The target was the epsilon subunit of F0F1 ATP synthase from Pseudoalteromonas.

Target sequence: MFSSSMSLKILLPYKVFAQHAEVKHIVAMTRYGAFGILANRLDCVMALSASILECELNDTQRIYIAIDEGMLVKTGNRVFISVRNAVTGLDLHQLRRAVNKQFLQQNEQEKILSRVLAKMESRFIRGLTTFNQR

Starting binder sequence: MESESEEENREKFRRLRALFRLALPKLREKGEEELARAFSVHLDTTEDFVPDEEDLQGFAAALSFVIRRVTGGNPEEEERYIRALREILS

Folding the sequences together gives this model.
């Protein structure tokens, strides 16, 4: 009996965040709950939630990656994940904190930054001439 | 320097990304807002990505997997999407 494995590639907007050639099991979080991905499962496309991605690379190694929302594609033995942001290399407590603080709070920080930028853009725009939004 | 094969894959991917972009409003019309948002993230993350041939095959399969939802079960519209995919990958 041979074991099956998958390849995993994770992309961020500017770079390939991670590549792993032999991944045994992936647990990803969707709006419908946690979903386990194995090489012998059917192909799929799913929307990912901000959460902790669990990857079992081989029998002795697991890694955890805090991810923001994005897309997962599985075709055959290949898994491709496109996410807005990702962080790894921390213990699980710290990764959970990063999800709550960076990704979920990022929505609130984006609202605050958006209000600050709107004020700055208003003053800045009066010196220039950009009027797509009135 | 980009090889001939990389230039070809970049162009195929540009066309494939255009089909992903066309699917966005149709997904939203069908109430698939989360999948539409996932497609939008995919488009944002892959703007500068240069795929190999296996990447292209995977992304094309992902789109064909979703085509049934965006066509609403219309076989002529579904075939139009599939034909476009075949042409891109040929």
């Amino acid at each position: 009996m041979f074991s099956s494995s998958m390849s995993l590639k994770i992309l961020l907007p500017y770079k390939v965040f991670a590549q792993h050639a032999e991944v045994k099991h992936i647990v990803a979080m969707t709006r419908y709950g946690a979903f386990g991905i194995l090489a012998n499962r059917l192909d799929c496309v799913m929307a990912l939630s901000a959460s902790i991605l669990e990857c079992e690379l081989n029998d002795t190694q697991r890694i955890y990656i805090a991810i923001d929302e994005g897309m997962l594609v599985k075709t055959g033995n290949r898994v491709f994940i496109s996410v807005r942001n990702a962080v790894t290399g921390l213990d699980l407590h710290q990764l959970r904190r990063a999800v709550n603080k960076q990704f979920l709070q990022q929505n609130e920080q984006e609202k605050i930054l958006s209000r600050v930028l709107a004020k700055m853009e208003s003053r800045f725009i009066r010196g220039l001439t950009t009027f797509n939004q009135r | 320097m980009e090889s001939e094969s990389e230039e070809e894959n970049r162009e195929k991917f540009r066309r494939l990304r255009a089909l992903f972009r066309l699917a966005l409003p149709k997904l939203r019309e069908k109430g698939e807002e989360e999948l539409a948002r996932a497609f939008s993230v995919h488009l944002d993350t892959t703007e500068d990505f240069v795929p190999d041939e296996e990447d292209l095959q995977g992304f094309a399969a992902a789109l064909s997997f979703v085509i049934r939802r965006v066509t609403g079960g219309n076989p002529e519209e579904e075939e139009r999407y599939i034909r476009a995919l075949r042409e891109i990958l040929s």

All structures and binding outcomes described here were predicted by computer, and none was measured.

## Mutant 1

This mutant of the starting binder carried asparagine in place of Phe39, threonine in place of Val41, arginine in place of Asp44 and threonine in place of Phe65. It was predicted to be much the weaker binder, and no reliable complex emerged. Phe39 had packed against the target's Met71, Val41 against its Gly70, Val83 and Arg84, and Phe65 against its Cys44 and Val45. Making all three more polar probably sacrificed hydrophobic packing.

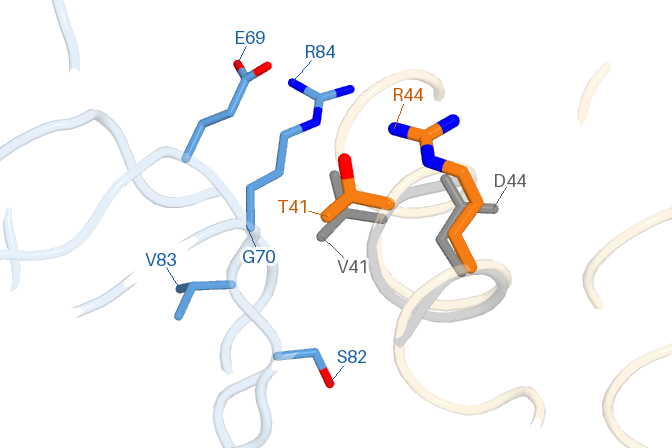
Threonine in place of Val41 and arginine in place of Asp44, laid onto the earlier pose near the target's Gly70, Val83 and Arg84, with old side chains gray, new ones orange and target residues blue. Dashes in these pictures mark polar contacts in a single prediction; the text follows the consensus of the predictions, so the two can differ.

## Mutant 2

With threonine in place of Val41 and tryptophan in place of Phe49, the binder's predicted hold loosened sharply, and its position became uncertain. Threonine resembles valine in shape but swaps a methyl group for a hydroxyl. Tryptophan may have been too bulky where Phe49 had rested on the target's Lys9 and Leu11. Either mutation could have been responsible.

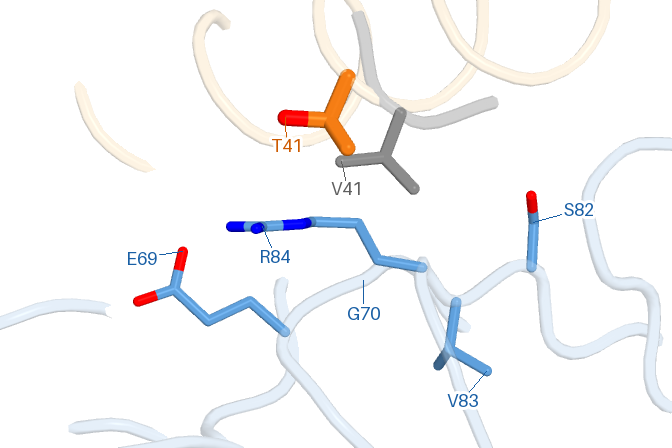
Threonine in place of Val41, beside the target's Gly70, Val83 and Arg84.

## Mutant 3

The computed verdict on tyrosine in place of His42, lysine in place of Phe49, alanine in place of Val66 and methionine in place of Leu89 was greatly reduced binding. No dependable pose was found. His42 had packed on the target's Met71 and hydrogen-bonded to its Ser82, an arrangement the longer tyrosine might not reproduce. Lys49 also brought positive charge to a position beside the target's Lys9.

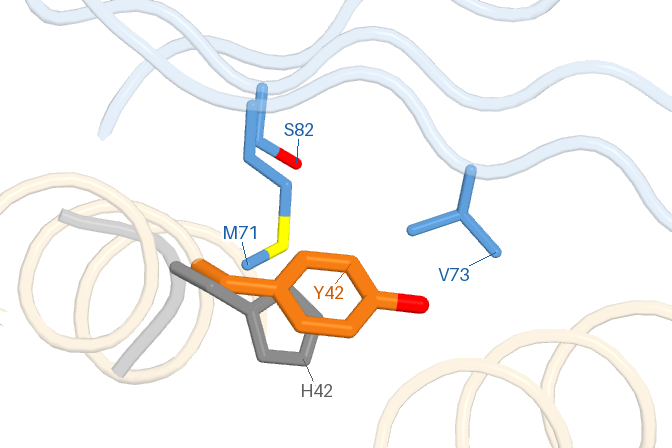
Tyrosine in place of His42, with the target's Met71, Val73 and Ser82.

## Mutant 4

Relative to the starting binder, isoleucine in place of Val41, glutamate in place of Asp55, arginine in place of Ala61 and tyrosine in place of Phe65 strengthened the predicted association. This became the best design so far.

Ile41 kept valine's contacts and also reached the target's Glu69. The longer Glu55 gave up packing on the target's Phe80 but formed salt bridges with both its Lys9 and Arg78, where aspartate had paired only with Lys9. Arg61 packed on the target's Thr75, which alanine had only grazed, and Tyr65 retained the target's Val45 but not its Cys44. These longer side chains apparently outweighed two costs: the binder's Thr45 lost its hydrogen bond to the target's Ser82, and the binder's Arg37 now lay near the target's like-charged Arg84.

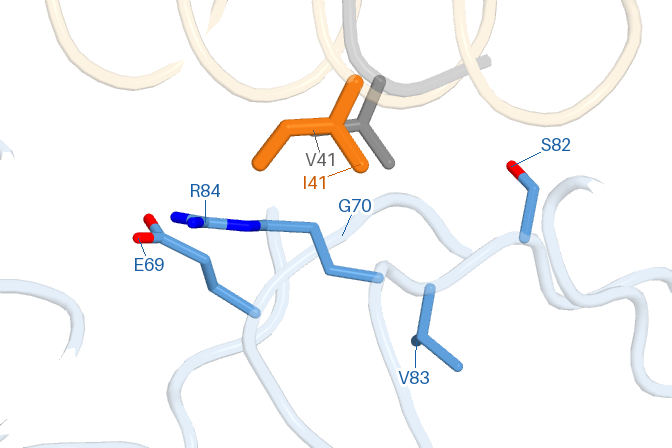
Isoleucine in place of Val41, among the target's Glu69, Gly70, Val83 and Arg84.

## Mutant 5

Leucine in place of both Glu34 and Arg37, and tyrosine in place of Asp44, were built into the best design so far. The mutant was a far weaker binder in the prediction and had no well-defined pose. Glu34 had formed a salt bridge with the target's Arg31, and Arg37 with its Glu69. Leucine can do neither, which plausibly contributed.

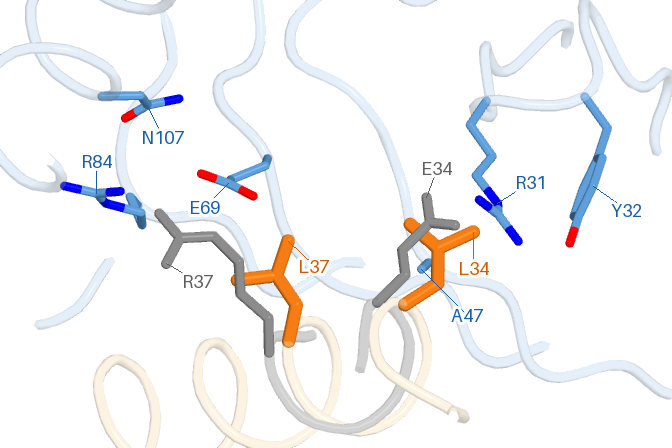
Leucine in place of Glu34 and Arg37, laid onto the earlier pose near the target's Arg31, Glu69 and Arg84.

## Mutant 6

With leucine in place of Arg37, glutamine in place of Glu54, methionine in place of Phe59 and tyrosine in place of Arg61, the modelled hold slackened greatly. The binder could not be placed with confidence. The mutations removed the charges that had paired with the target's Glu69 and Arg78, and altered the side chains lying on its Phe80 and Thr75.

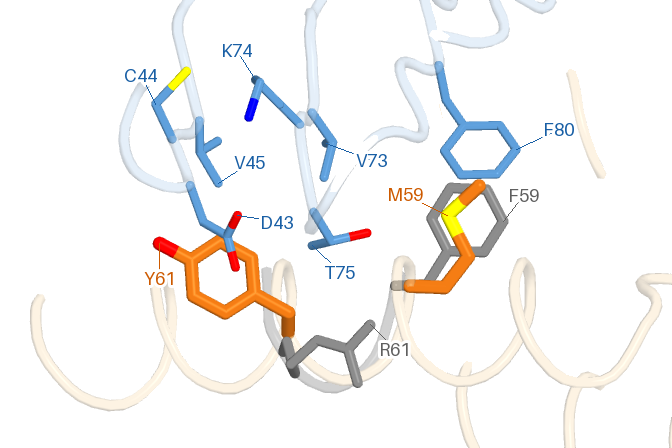
Tyrosine in place of Arg61 and methionine in place of Phe59, near the target's Val73, Thr75 and Phe80.

## Mutant 7

For tyrosine in place of Phe39, asparagine in place of Asp52, aspartate in place of Glu55 and histidine in place of Tyr65, the predicted verdict was much poorer binding. Tyr39 still packed on the target's Met71, and Asp55 bridged its Lys9 and Arg78 while regaining its Phe80. However, Asn52 lost aspartate's salt bridge to the target's Arg78, His65 left the target's Val45, and the binder's Thr45 slipped off the target's Leu11. No single loss could be blamed.

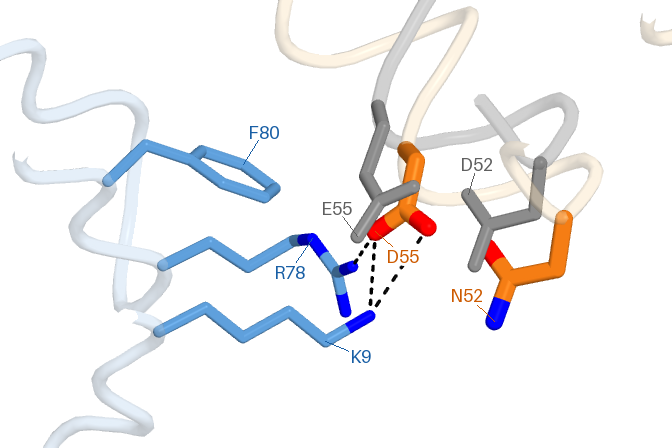
Aspartate in place of Glu55 and asparagine in place of Asp52, with the target's Lys9, Arg78 and Phe80.

## Mutant 8

Arginine in place of Glu34, methionine in place of Ala38, serine in place of Asp44 and tyrosine in place of Gly58 severely weakened the computed association, leaving no trustworthy pose. Arg34 put a like charge where glutamate had paired with the target's Arg31. Ala38 had sat against the target's Ala47 and Met71, and Gly58 had skimmed its Val73 and Thr75, so larger side chains may have lacked room.

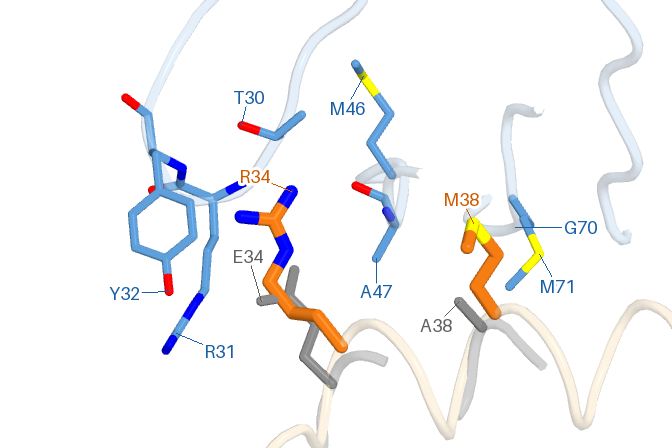
Arginine in place of Glu34 and methionine in place of Ala38, laid onto the earlier pose near the target's Arg31, Ala47 and Met71.

## Mutant 9

This mutant carried threonine in place of Glu34, serine in place of Ala38, proline in place of Asp52 and glutamine in place of Glu55. It was expected to bind far more weakly, and its placement was unresolved. The acidic residues removed had been partners of the target's Arg31, Arg78 and Lys9. Serine, though small, also brought a hydroxyl to a nonpolar contact.

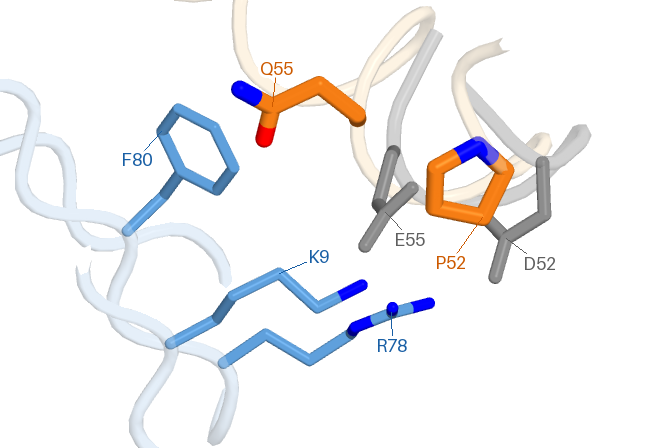
Glutamine in place of Glu55 and proline in place of Asp52, laid onto the earlier pose near the target's Lys9, Arg78 and Phe80.

## Mutant 10

With leucine in place of Ile41, aspartate in place of Glu55 and histidine in place of Arg61, the predicted grip loosened markedly, and no convincing complex formed. Leucine branches farther from the backbone than isoleucine and may have fitted less well against the target's Gly70 and Val83. The other two mutations shortened side chains that had reached its Lys9, Arg78 and Thr75.

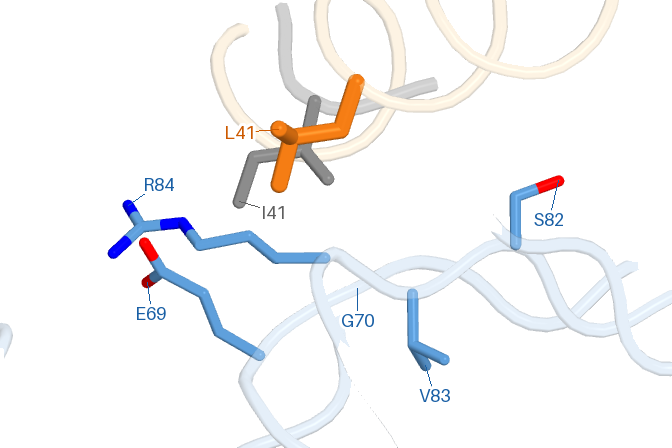
Leucine in place of Ile41, beside the target's Gly70, Val83 and Arg84.

## Mutant 11

The modelled verdict on arginine in place of Glu8, methionine in place of Phe39, arginine in place of Phe49 and glycine in place of Arg68 was greatly reduced binding. Binder positions 8 and 68 made no lasting target contact, and Met39 still met the target's Met71. Phe49 had been lying on the target's Lys9, Leu11 and Phe80, but Arg49 moved to its Tyr14 and Lys15. The pose shifted, and the binder's Asp52 and Glu55 both lost their salt bridges to the target's Arg78, with Asp52 pairing with its Lys9 instead.

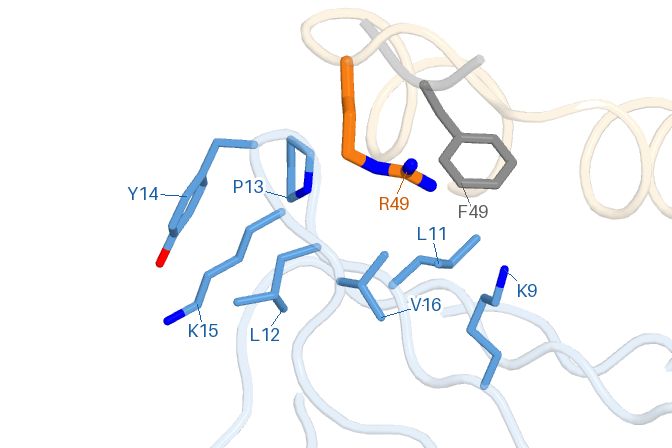
Arginine in place of Phe49, with the target's Lys9, Leu11, Tyr14 and Lys15.

## Mutant 12

Methionine in place of both Phe39 and Phe59, with arginine in place of Phe49, greatly weakened the predicted association. Met59 lost phenylalanine's contact with the target's Phe80. Arg49 again turned to the target's Tyr14 and Lys15, and the same salt bridges to its Arg78 broke. Since Met39 kept its contact in both mutants, the shared rearrangement pointed more toward Arg49.

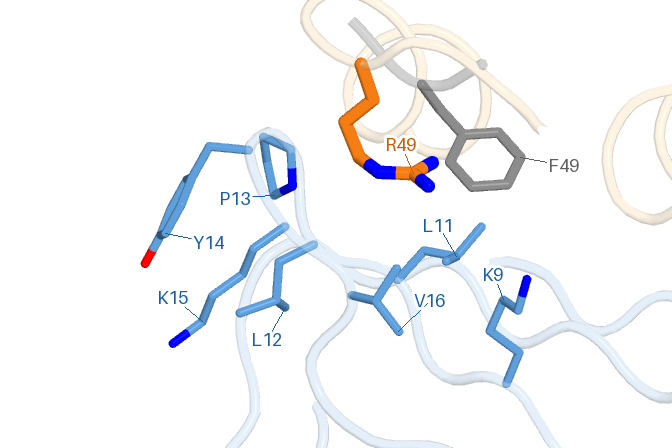
Arginine in place of Phe49, near the target's Leu11, Tyr14 and Lys15.

## Mutant 13

Methionine in place of Phe39 and proline in place of Gly72 were built into the best design so far. The mutant was predicted to be the stronger binder and was carried forward. Met39 packed on the target's Met71, as phenylalanine had, while Pro72 lay in a binder loop with no stable target contact. The contacts did not explain the gain; flexible methionine may have fitted better, or proline may have stiffened the loop. The result further implicated Arg49 in the two preceding mutants.

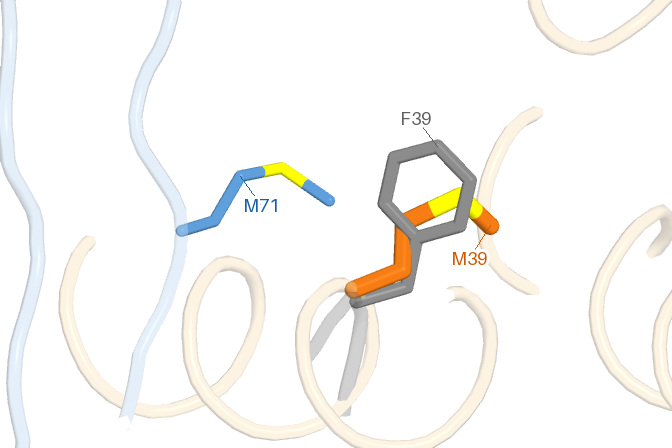
Methionine in place of Phe39, beside the target's Met71.

## Mutant 14

With glutamine in place of both Ala38 and Glu54, phenylalanine in place of Met39 and methionine in place of Gly58, the computed hold loosened drastically. No reliable pose remained. Phenylalanine had been accommodated at position 39 before, so crowding at binder positions 38 and 58, or loss of the salt bridge from Glu54 to the target's Arg78, seemed likelier causes.

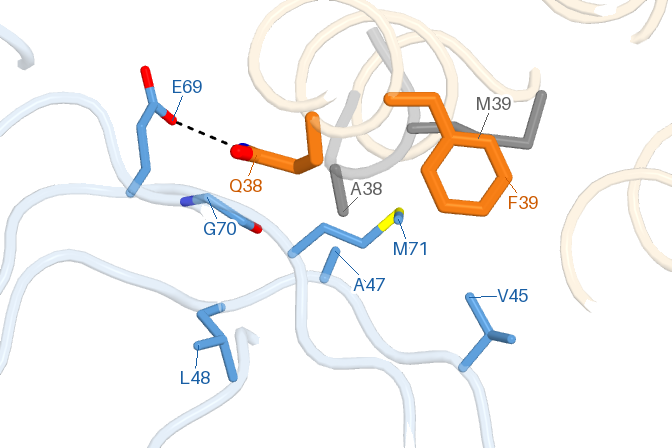
Glutamine in place of Ala38 and phenylalanine in place of Met39, near the target's Ala47 and Met71.

## Mutant 15

The predicted verdict on valine in place of Ile41 and aspartate in place of Thr45 was much weaker binding. Asp45 kept threonine's contacts with the target's Leu11, Leu12, Pro13 and Ser82, and added a hydrogen bond to the backbone of its Val83. Val41 and the binder's Arg37 both stopped packing on the target's Glu69, and the binder's Thr46 left the target's Phe80. Placing a charge among largely nonpolar residues may have cost more than the hydrogen bond repaid.

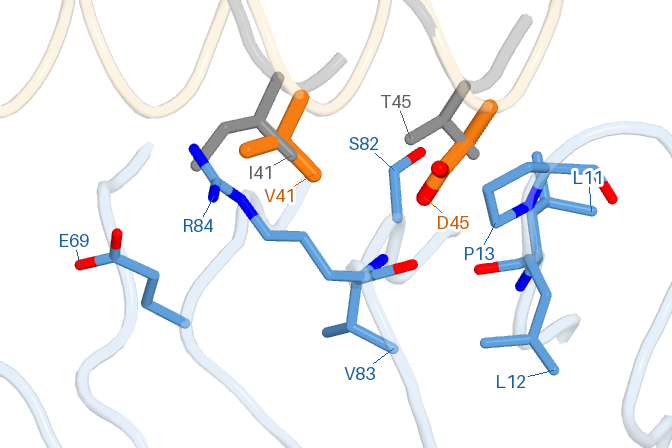
Aspartate in place of Thr45 and valine in place of Ile41, with the target's Leu11, Pro13, Glu69 and Val83.

## Mutant 16

Leucine in place of Thr46 and tyrosine in place of both Asp52 and Glu54 sharply weakened the modelled association, and the binder's position was left in doubt. Both acids had formed salt bridges with the target's Arg78, which neutral tyrosine cannot do. Leucine also added bulk where Thr46 had met the target's Leu11 and Phe80.

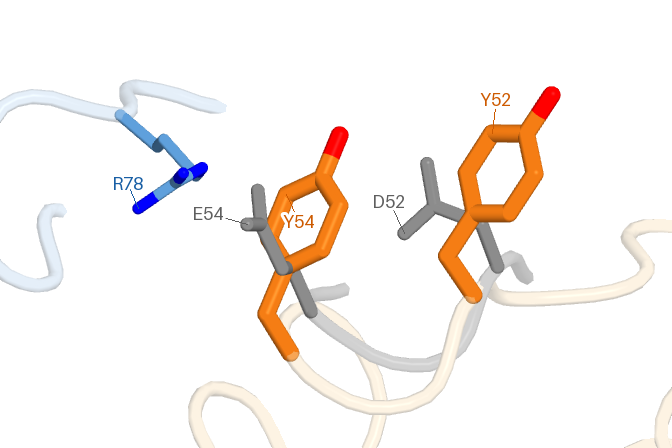
Tyrosine in place of Glu54 and Asp52, beside the target's Arg78.

## Mutant 17

This mutant carried isoleucine in place of both Ala23 and Leu24, and leucine in place of Tyr81. It was computed to be the stronger binder and became the best design so far. None of these positions consistently touched the target, before or after. The binder's Tyr65, however, moved from the target's Val45 to pack on and hydrogen-bond with its Asp43. Repacking of the binder's own helices may have adjusted its binding face.

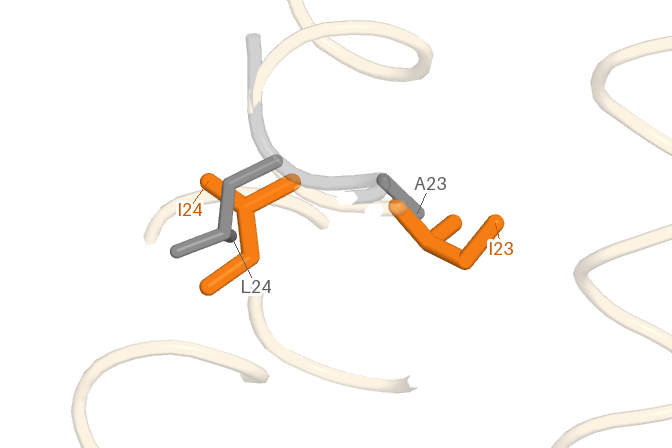
Isoleucine in place of Ala23 and Leu24, with no target residue close enough to be drawn.

## Mutant 18

With asparagine in place of Asp52, isoleucine in place of Tyr65 and leucine in place of Val66, the predicted hold was essentially unchanged, and the mutations were not kept. Asn52 lost the salt bridge to the target's Arg78, and Ile65 packed on the target's Asp43 without a hydrogen bond. Leu66 packed on the target's Val45, which valine had only brushed. Either the lost interactions mattered little or the new packing offset them.

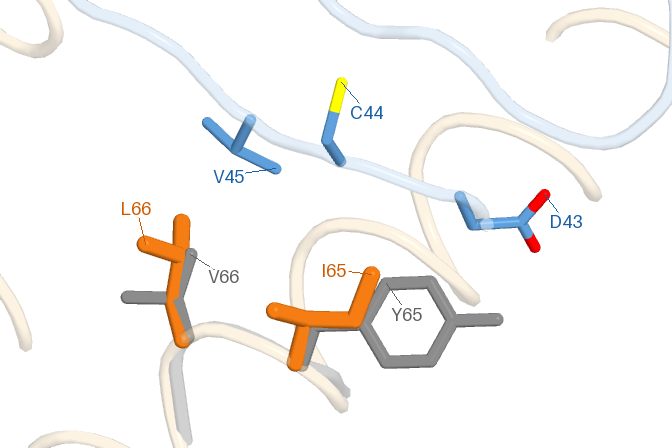
Isoleucine in place of Tyr65 and leucine in place of Val66, with the target's Asp43, Cys44 and Val45.

## The final design

Mutant 17 was the best overall, combining its own mutations with those of mutants 4 and 13. It had a confidently modelled interface and was predicted to bind far better than the starting design.

Final binder sequence: MESESEEENREKFRRLRALFRLIIPKLREKGEEELARAMSIHLDTTEDFVPDEEELQGFARALSYVIRRVTPGNPEEEERLIRALREILS

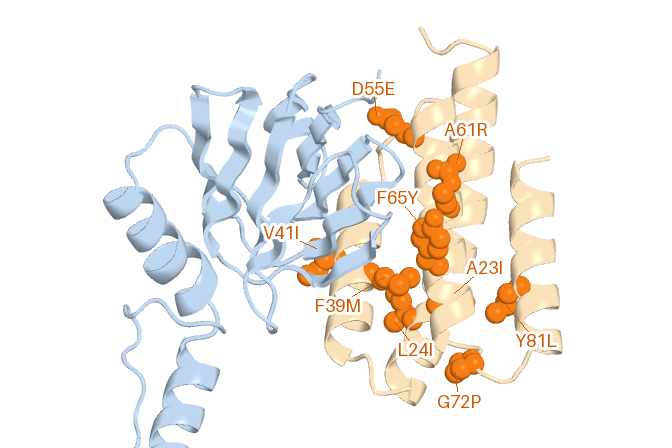
The final complex, with the target pale blue, the binder pale orange and side chains that differ from the start as orange spheres.

Because every mutant combined mutations, the preferences at individual positions remained inferences. The predictions favored a close, mostly nonpolar fit against the target's strands. On the binder's second helix, this meant small Ala38 and flexible Met39 at the target's Met71, branched Ile41 at its Gly70 and Val83, His42 hydrogen-bonded to its Ser82, and uncharged Thr45 and Thr46 at its Leu11. Farther along, the binder's Phe49 covered the target's Lys9 and Leu11, and the binder's Phe59, Arg61 and Ala62 met the target's Phe80, Thr75 and Val73, respectively.

The predictions also favored complementary charges: the binder's Glu34 for the target's Arg31, Arg37 for its Glu69, Glu54 for its Arg78, and Glu55 for both its Lys9 and Arg78. Binder positions 52 and 65 appeared more forgiving, and mutations away from the interface could help. Features to avoid, all found only in mutants with much weaker predicted binding, were bulk at binder positions 38 and 58, threonine at 41, aspartate at 45, replacement of Phe49, and loss of charge at 34, 37, 54 or 55.